Scientist: The target is a type VII secretion system protein EssD-like domain-containing protein from Sphingomonadales, and the binder is an 85-residue minibinder.

Target sequence: MRHVTRNGYDYEIDAGGRTRKVSGDLDTTQTPLRSRTAQVQAGGSDRRSSDDGGHYIAARFNGPTDAFNHFAQDANFNRGRYRALEDEWARDKKTGNSVFVKIMPVYKGTSQRPSSLNIWFTVNGHLKSAKLPNESGKIQHEK

Starting design: MPSALEEFIELREEFIYHLEEDLENFLQEVEQNRQDGASDADYRQAFRDYRRNIRYTIRYKLQEFSELLANATPEERADIAAFLQ

Structure prediction before any mutation:
Amino acid sequence: MRHVTRNGYDYEIDAGGRTRKVSGDLDTTQTPLRSRTAQVQAGGSDRRSSDDGGHYIAARFNGPTDAFNHFAQDANFNRGRYRALEDEWARDKKTGNSVFVKIMPVYKGTSQRPSSLNIWFTVNGHLKSAKLPNESGKIQHEK
Amino acid sequence: MPSALEEFIELREEFIYHLEEDLENFLQEVEQNRQDGASDADYRQAFRDYRRNIRYTIRYKLQEFSELLANATPEERADIAAFLQ
Repeated sequence: MRHVTRNGYDYEIDAGGRTRKVSGDLDTTQTPLRSRTAQVQAGGSDRRSSDDGGHYIAARFNGPTDAFNHFAQDANFNRGRYRALEDEWARDKKTGNSVFVKIMPVYKGTSQRPSSLNIWFTVNGHLKSAKLPNESGKIQHEK
Repeated sequence: MPSALEEFIELREEFIYHLEEDLENFLQEVEQNRQDGASDADYRQAFRDYRRNIRYTIRYKLQEFSELLANATPEERADIAAFLQ
């Protein structure tokens, strides 16, 4: 397991180059440029044609442009559930709260595409968690 | 803690932010295609991706607006309506 710290975030990367954990306090004071190369290469041969080159830590939180901060992300997941979570974090940061996050991608076999994300986050010491499939959610089924 | 009006304003700011991000990503993709000498098919794909992304942005943000309004009191809805003029 390789450990890397970038932009205040700690990454654990396995021998196959897959990110196993990222954690840190969200930072809204800087927004780095996005890396097109990292985004298009995310997931390698396991990337689906409809995937986004998603970020574990979004650029709005000073997420690094390195490849290990990117994953092949279902576009509905990216634009729906994951974005809603990021917006919640941004609102908490805007009110002056600290937000700590830990993201642990889950993989099947040797796939370079995570099947789900296990996410823990704290807002002023209050722990929350989510287990989010890296798949399309059907909006009509949420009720 | 935040009022329904404050939440509405925040959702509106988020909506604008994400629509602008979708456009910026599209324009960036178009410029990269130009630099790479990309095919007509590549440009059409960039446009389809943009259209798909703005549809998602609108769909999910409208869901958040709907939930806010459904949970708001009549007085809170009136405050929002007055803000919109």

How does the starting design sit?

Colleague: Every structure and outcome here is a model's prediction, and nothing has been measured. Two binder helices lie against an arginine-rich surface. Helix 1 offers a row of acids to the target's Arg34, Arg36, Arg79, Arg83, Arg91 and Lys94. Helix 2 rests Tyr56 and Tyr60 against target Arg79 and pairs Lys61 with target Asp87.

Scientist: Take E10Q, E14R and D22W together. Binder Glu10, Glu14 and Asp22 form salt bridges with target Lys94, Arg91 and Arg79, respectively. I'd welcome your opinion on whether this pushes affinity up or down.

Colleague: Far down, by prediction, and the binder can't be placed reliably. Removing three acids from a face that meets positive charge is a plausible cause, though this design can't apportion the blame.

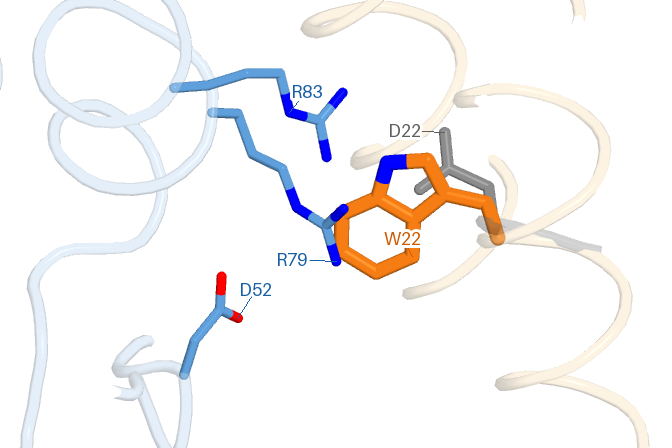
D22W, laid onto the earlier pose, with the old side chain gray, the new one orange, and target Asp52, Arg79 and Arg83 blue. Each close-up shows one of several predicted models, with close polar atoms joined by dashes; the discussion ignores those that don't recur across predictions.

Scientist: Binder Glu14 bridges to target Arg91 but also lies near the like-charged target Asp87. What's the effect of E14R alone on binding?

Colleague: Negative, and strongly so in the model, with no dependable docking. Arginine might suit Asp87, but it probably turns the attraction to Arg91 into repulsion.

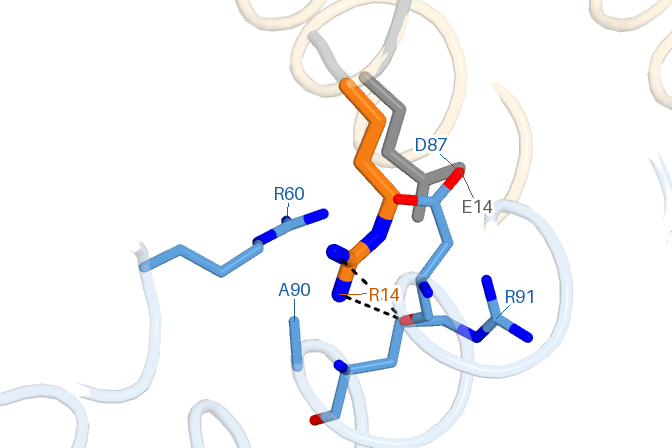
E14R with target Arg60, Asp87, Ala90 and Arg91.

Scientist: On helix 2, Asn53 touches target Arg79, Tyr56 meets target Asn76 and Arg79, and Arg59 leans on target Ile139. Does combining N53H, Y56D and R59P favour binding or disfavour it?

Colleague: It's predicted to disfavour it heavily, leaving the binder's position uncertain. Losing the aromatic ring could hurt, as could a proline, which interrupts a helix's backbone hydrogen bonds.

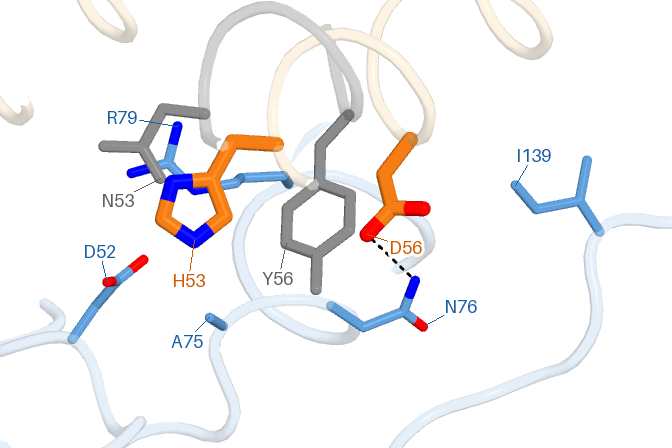
Y56D and N53H with target Ala75, Asn76, Arg79 and Ile139.

Scientist: Binder Glu10 lies against target Arg91 and Lys94, pairing with the lysine. Predict the consequence of E10Q alone for target engagement.

Colleague: Probably no change, so the start remains the running best. Glutamine keeps the Arg91 contact and loses Lys94, which suggests that the glutamate's salt bridge adds little.

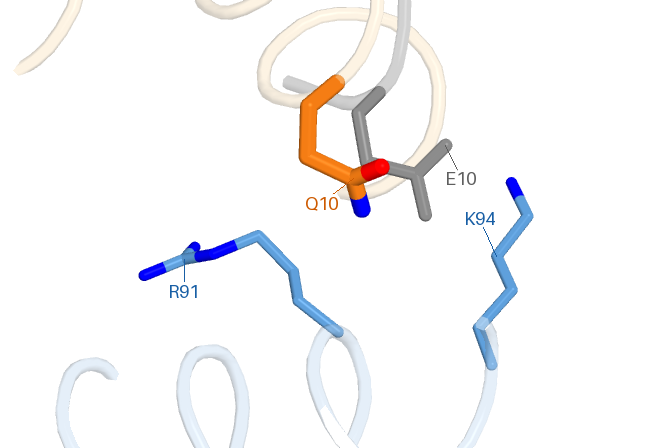
E10Q with target Arg91 and Lys94.

Scientist: E10D shortens that same glutamate beside target Arg91 and Lys94 but keeps its charge. Does it impair binding?

Colleague: No, it improves predicted binding and becomes the running best. Binder Asp10 pairs with Lys94 and, in this structure, leaves Arg91. A shorter acid may give up less freedom of movement to hold that bridge.

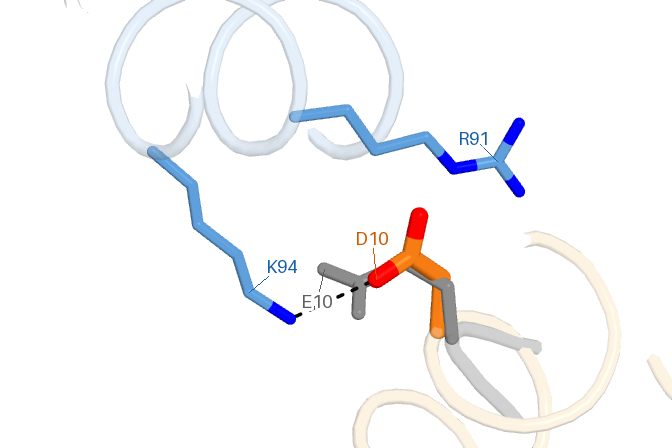
E10D with target Arg91 and Lys94.

Scientist: Binder Asp49, on helix 2, has no lasting contact with the target. Would you say D49N pushes affinity up or down?

Colleague: Neither direction, the model suggests, so it isn't kept. Asn49 also finds no partner, which may explain the indifference. Elsewhere, binder Glu29 loses its bridge to target Arg36 at no evident cost.

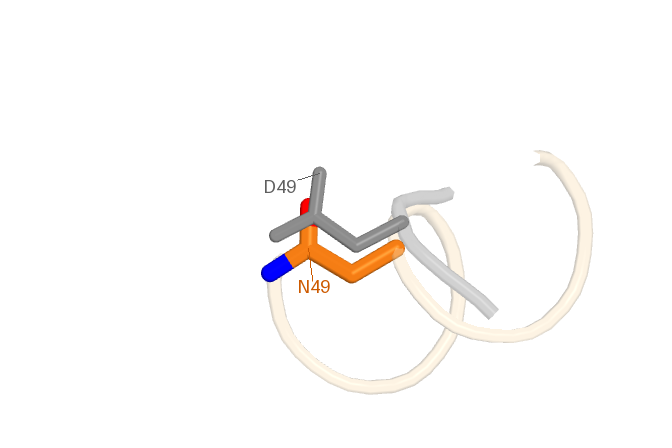
D49N, with no target residue close enough to draw.

Scientist: Binder Arg52 pairs with target Asp52, binder Thr57 hydrogen-bonds to target Arg83, and binder Tyr60 covers target Arg79, Gly80 and Ile139. What's the effect of R52L, T57I and Y60Q?

Colleague: Negative. The predicted loss is large, and no trustworthy complex emerges. A charge, a hydroxyl and a ring all leave helix 2, and any of them could matter.

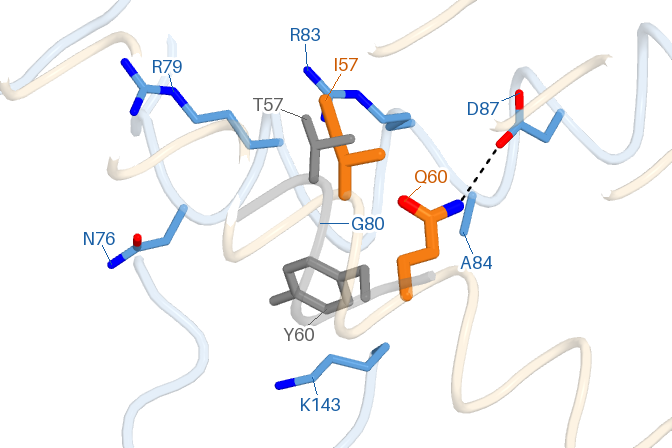
Y60Q and T57I with target residues including Asn76, Arg79, Gly80 and Arg83.

Scientist: Binder Glu14 and Glu64 both bridge to target Arg91, close to target Asp87, while binder Tyr60 sits over target Gly80. Do E14Y, Y60A and E64W favour binding or disfavour it?

Colleague: They disfavour it severely in the prediction, which settles on no clear arrangement. The new aromatics can't replace salt bridges to Arg91, and alanine probably leaves a gap where the tyrosine lay.

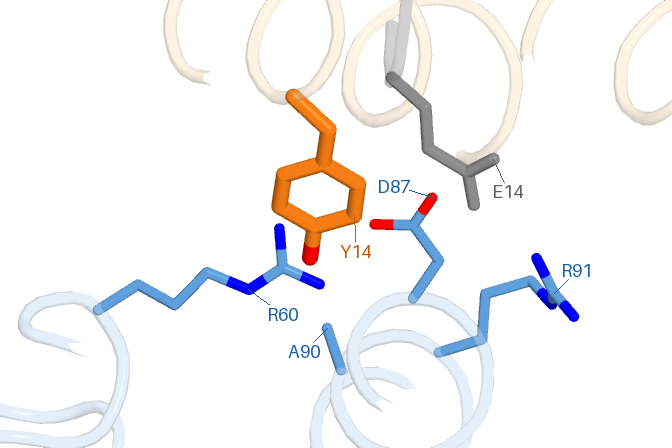
E14Y with target Arg60, Asp87, Ala90 and Arg91.

Scientist: Binder Gln32 rests against target Arg36, and binder Arg59 has no consistent partner in the running best. Predict the consequence of Q32E with R59M.

Colleague: Probably stronger engagement, and both carry forward alongside E10D. Glu32 adds a salt bridge to Arg36, while Met59 stays unengaged. Binder Gln28 gains a hydrogen bond to the backbone of target Arg34, and the backbone of binder Glu29 gains one to Arg36. A better fit there may explain the gain, but neither substitution is tested alone.

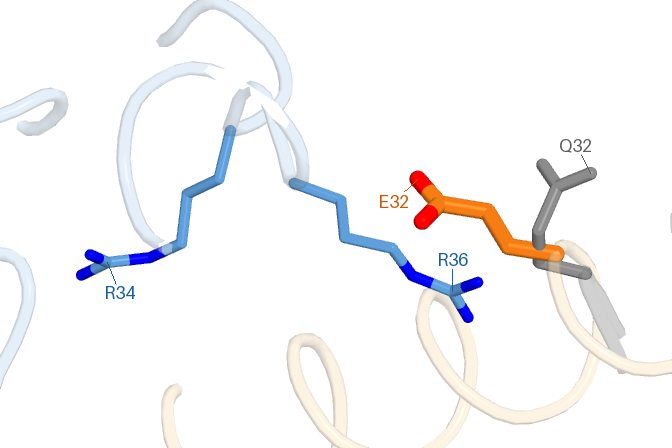
Q32E with target Arg34 and Arg36, the old binder laid onto the new pose.

Scientist: Binder Asn25 hydrogen-bonds to target Arg34, and binder Glu29 and Arg52 pair with target Arg36 and Asp52, respectively. Do N25D, E29Q and R52K impair binding?

Colleague: Yes, modelled binding is impaired. Asp25 gains a bridge to Arg34, but Gln29 only grazes Arg36, Lys52 lets go of Asp52, and binder Asn33 loses its hydrogen bond to Arg36. The losses seem to outweigh the gain.

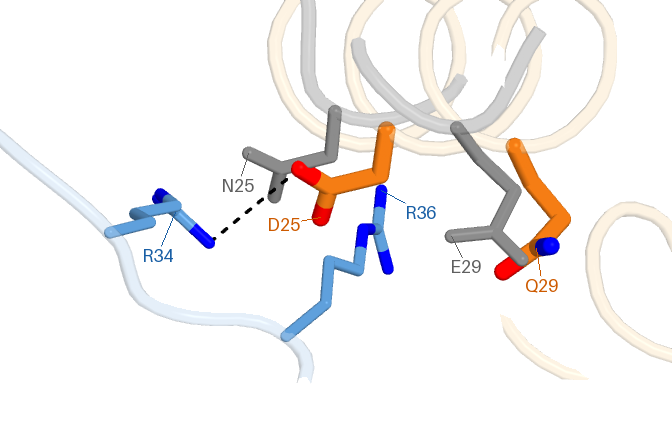
N25D and E29Q with target Arg34 and Arg36.

Scientist: Binder Leu11 brushes target Arg91, binder Glu32 pairs with target Arg36, and binder Tyr56 nestles against target Ala75, Asn76 and Arg79. Do you expect L11F, E32R and Y56R to push affinity up or down?

Colleague: Sharply down in the model, with no credible placement. Two more arginines facing an already positive surface probably repel it, though the lost tyrosine or the bulkier Phe11 could contribute.

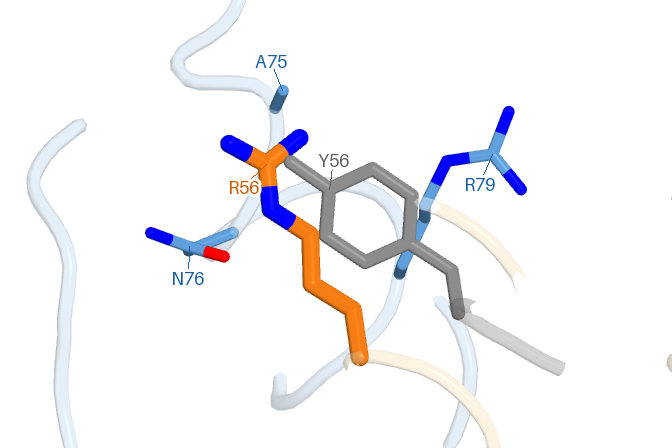
Y56R with target Ala75, Asn76 and Arg79.

Scientist: Binder Gln28 has that hydrogen bond to the backbone of target Arg34. What's the effect of Q28M?

Colleague: Neutral, as computed, so the running best stands. Met28 just skims target Arg36. Binder Asn25 loses Arg34 and binder Glu29 loses its backbone bond, while binder His18 and Glu64 gain links to target Arg83 and Arg91, respectively. These exchanges may cancel.

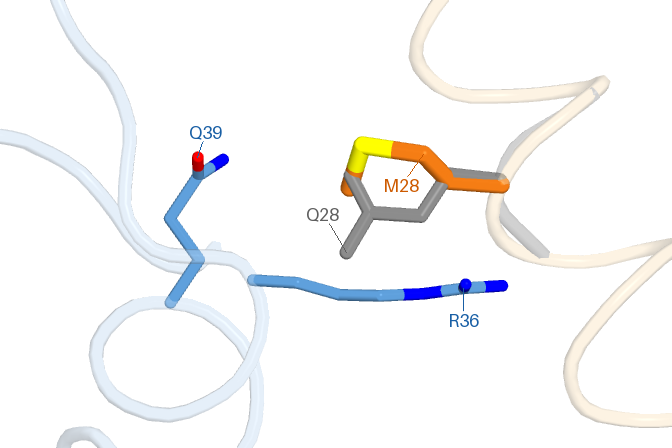
Q28M with target Arg36 and Gln39, the old binder laid onto the new pose.

Scientist: Binder Asp10 touches target Arg91 and bridges to target Lys94, and binder Gln63 hardly reaches target Lys138 and Ile139. Does D10E with Q63R favour binding or disfavour it?

Colleague: The prediction is that it disfavours it. Glu10 keeps Arg91 but loses the bridge, and Arg63 finds no stable partner. That fits the earlier preference for aspartate, although Q63R may share responsibility.

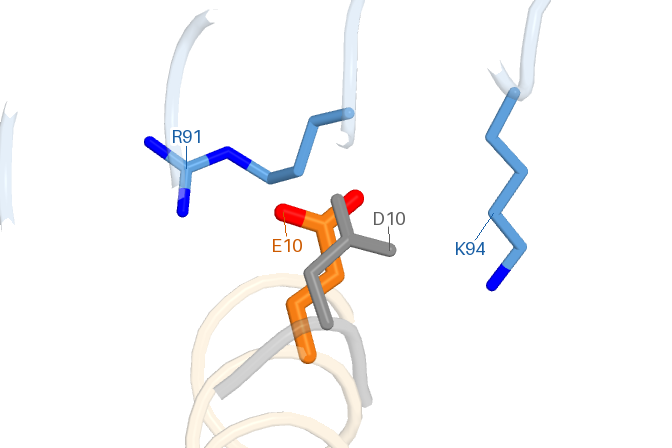
D10E with target Arg91 and Lys94.

Scientist: Binder Arg52 forms a salt bridge with Asp52 on a target strand. Predict the consequence of R52M alone.

Colleague: Probably much weaker engagement. Met52 makes only glancing contact with target Arg79. Methionine is long but has no charged, hydrogen-bonding tip, and lysine also failed to hold Asp52, so arginine's reach and guanidinium group both appear useful.

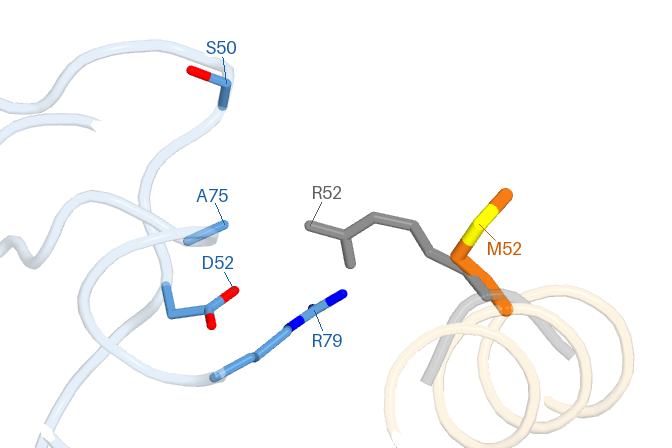
R52M with target Ser50, Asp52, Ala75 and Arg79.

Scientist: In the running best, Gln28 bonds to the backbone of target Arg34, Glu32 pairs with target Arg36, and Asp49 is unengaged. Do Q28M, E32Q and D49N together impair binding?

Colleague: No, they greatly improve predicted binding, giving a new running best. Met28 now lies against target Arg34, Arg36 and Gln39. Gln32 hydrogen-bonds to Arg36 and touches target Val40, and Asn49 brushes target Ser49. Binder His18, Glu21 and Asp22 all gain links to target Arg83, although binder Asn25 loses Arg34 and binder Asp10 leaves target Arg91.

Q28M and D49N were each neutral alone, and E32Q is never isolated. Perhaps glutamine at 32 lets the methionine settle along the arginines' hydrocarbon stems, but the credit belongs to the combination.

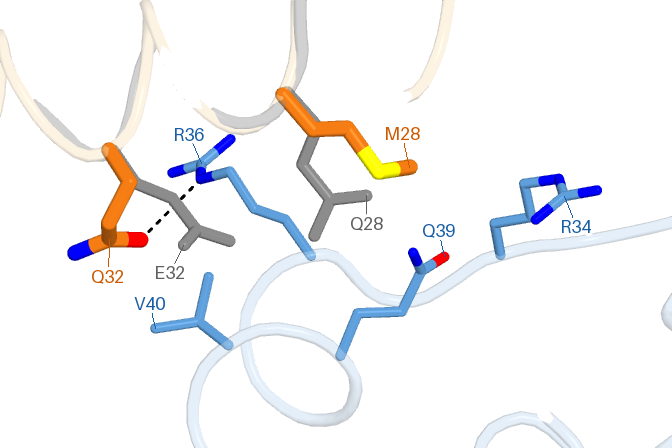
Q28M and E32Q with target Arg34, Arg36, Gln39 and Val40, the old binder laid onto the new pose.

Scientist: Binder Tyr60 now hydrogen-bonds to target Asn76 and lies across target Arg79 and Gly80. In your opinion, does Y60T push affinity up or down?

Colleague: A long way down, by prediction. Thr60 makes no sustained contact, and the binder shifts. Its Glu21 and Met28 leave target Arg34, with Glu21 approaching the like-charged target Glu86, and new contacts with target Arg36 and Val40 don't compensate. Threonine is probably too short to cover the flat patch that glycine leaves exposed.

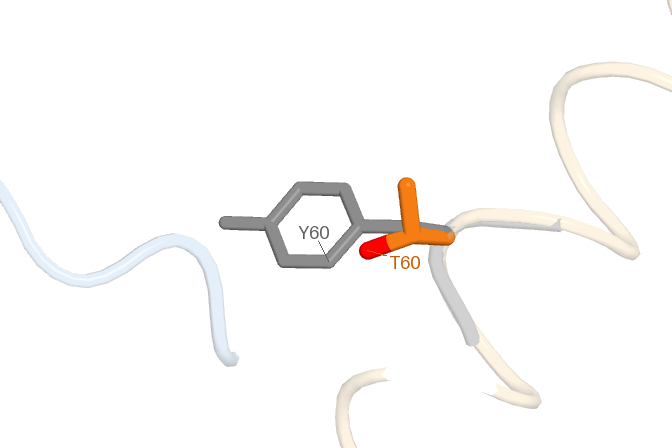
Y60T, the old binder laid onto the new pose, with no target residue close enough to draw.

Scientist: Which design is best overall?

Colleague: The one carrying E10D, Q28M, D49N and R59M, with position 32 back at glutamine. It ranks far above the start, and its interface is predicted with confidence.

Final design: MPSALEEFIDLREEFIYHLEEDLENFLMEVEQNRQDGASDADYRQAFRNYRRNIRYTIMYKLQEFSELLANATPEERADIAAFLQ

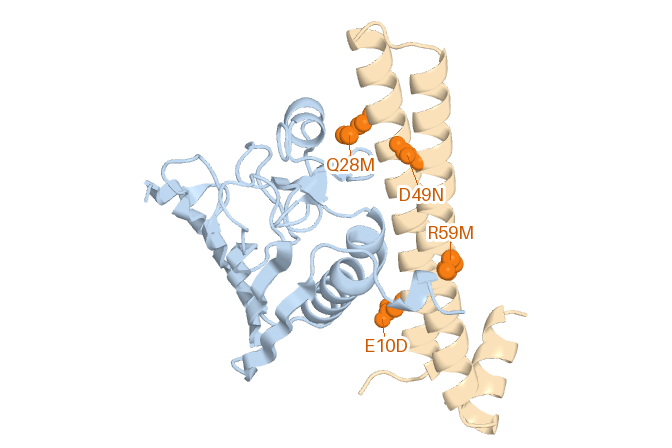
The final complex, with the target pale blue, the binder pale orange, and side chains that differ from the start as orange spheres.

Scientist: So what does this target want from a binder?

Colleague: The predictions favour an acidic helix 1, with a short aspartate at 10 for target Lys94, glutamate at 14 for target Arg91, and acids at 21 and 22 for target Arg34, Arg79 and Arg83. Binder His18 links target Arg83 and Asp87, though neither it nor Glu21 is varied. Around target Arg36, they favour methionine at 28 with glutamine at 32, accompanied by Asn49 on helix 2.

That second helix does best with arginine at 52, which reaches target Asp52 or, in the final design, the backbone of target Ser50. It also favours tyrosines at 56 and 60 against target Asn76 and Arg79, with the evidence clearest for 60.

The predictions argue against reversing the charge at 14, removing Arg52 or shrinking Tyr60, since each alone is very costly. Less directly, they discourage a helical proline or extra arginines facing the target's own. They also suggest judging substitutions in context, because one that is neutral alone can belong to a much better combination.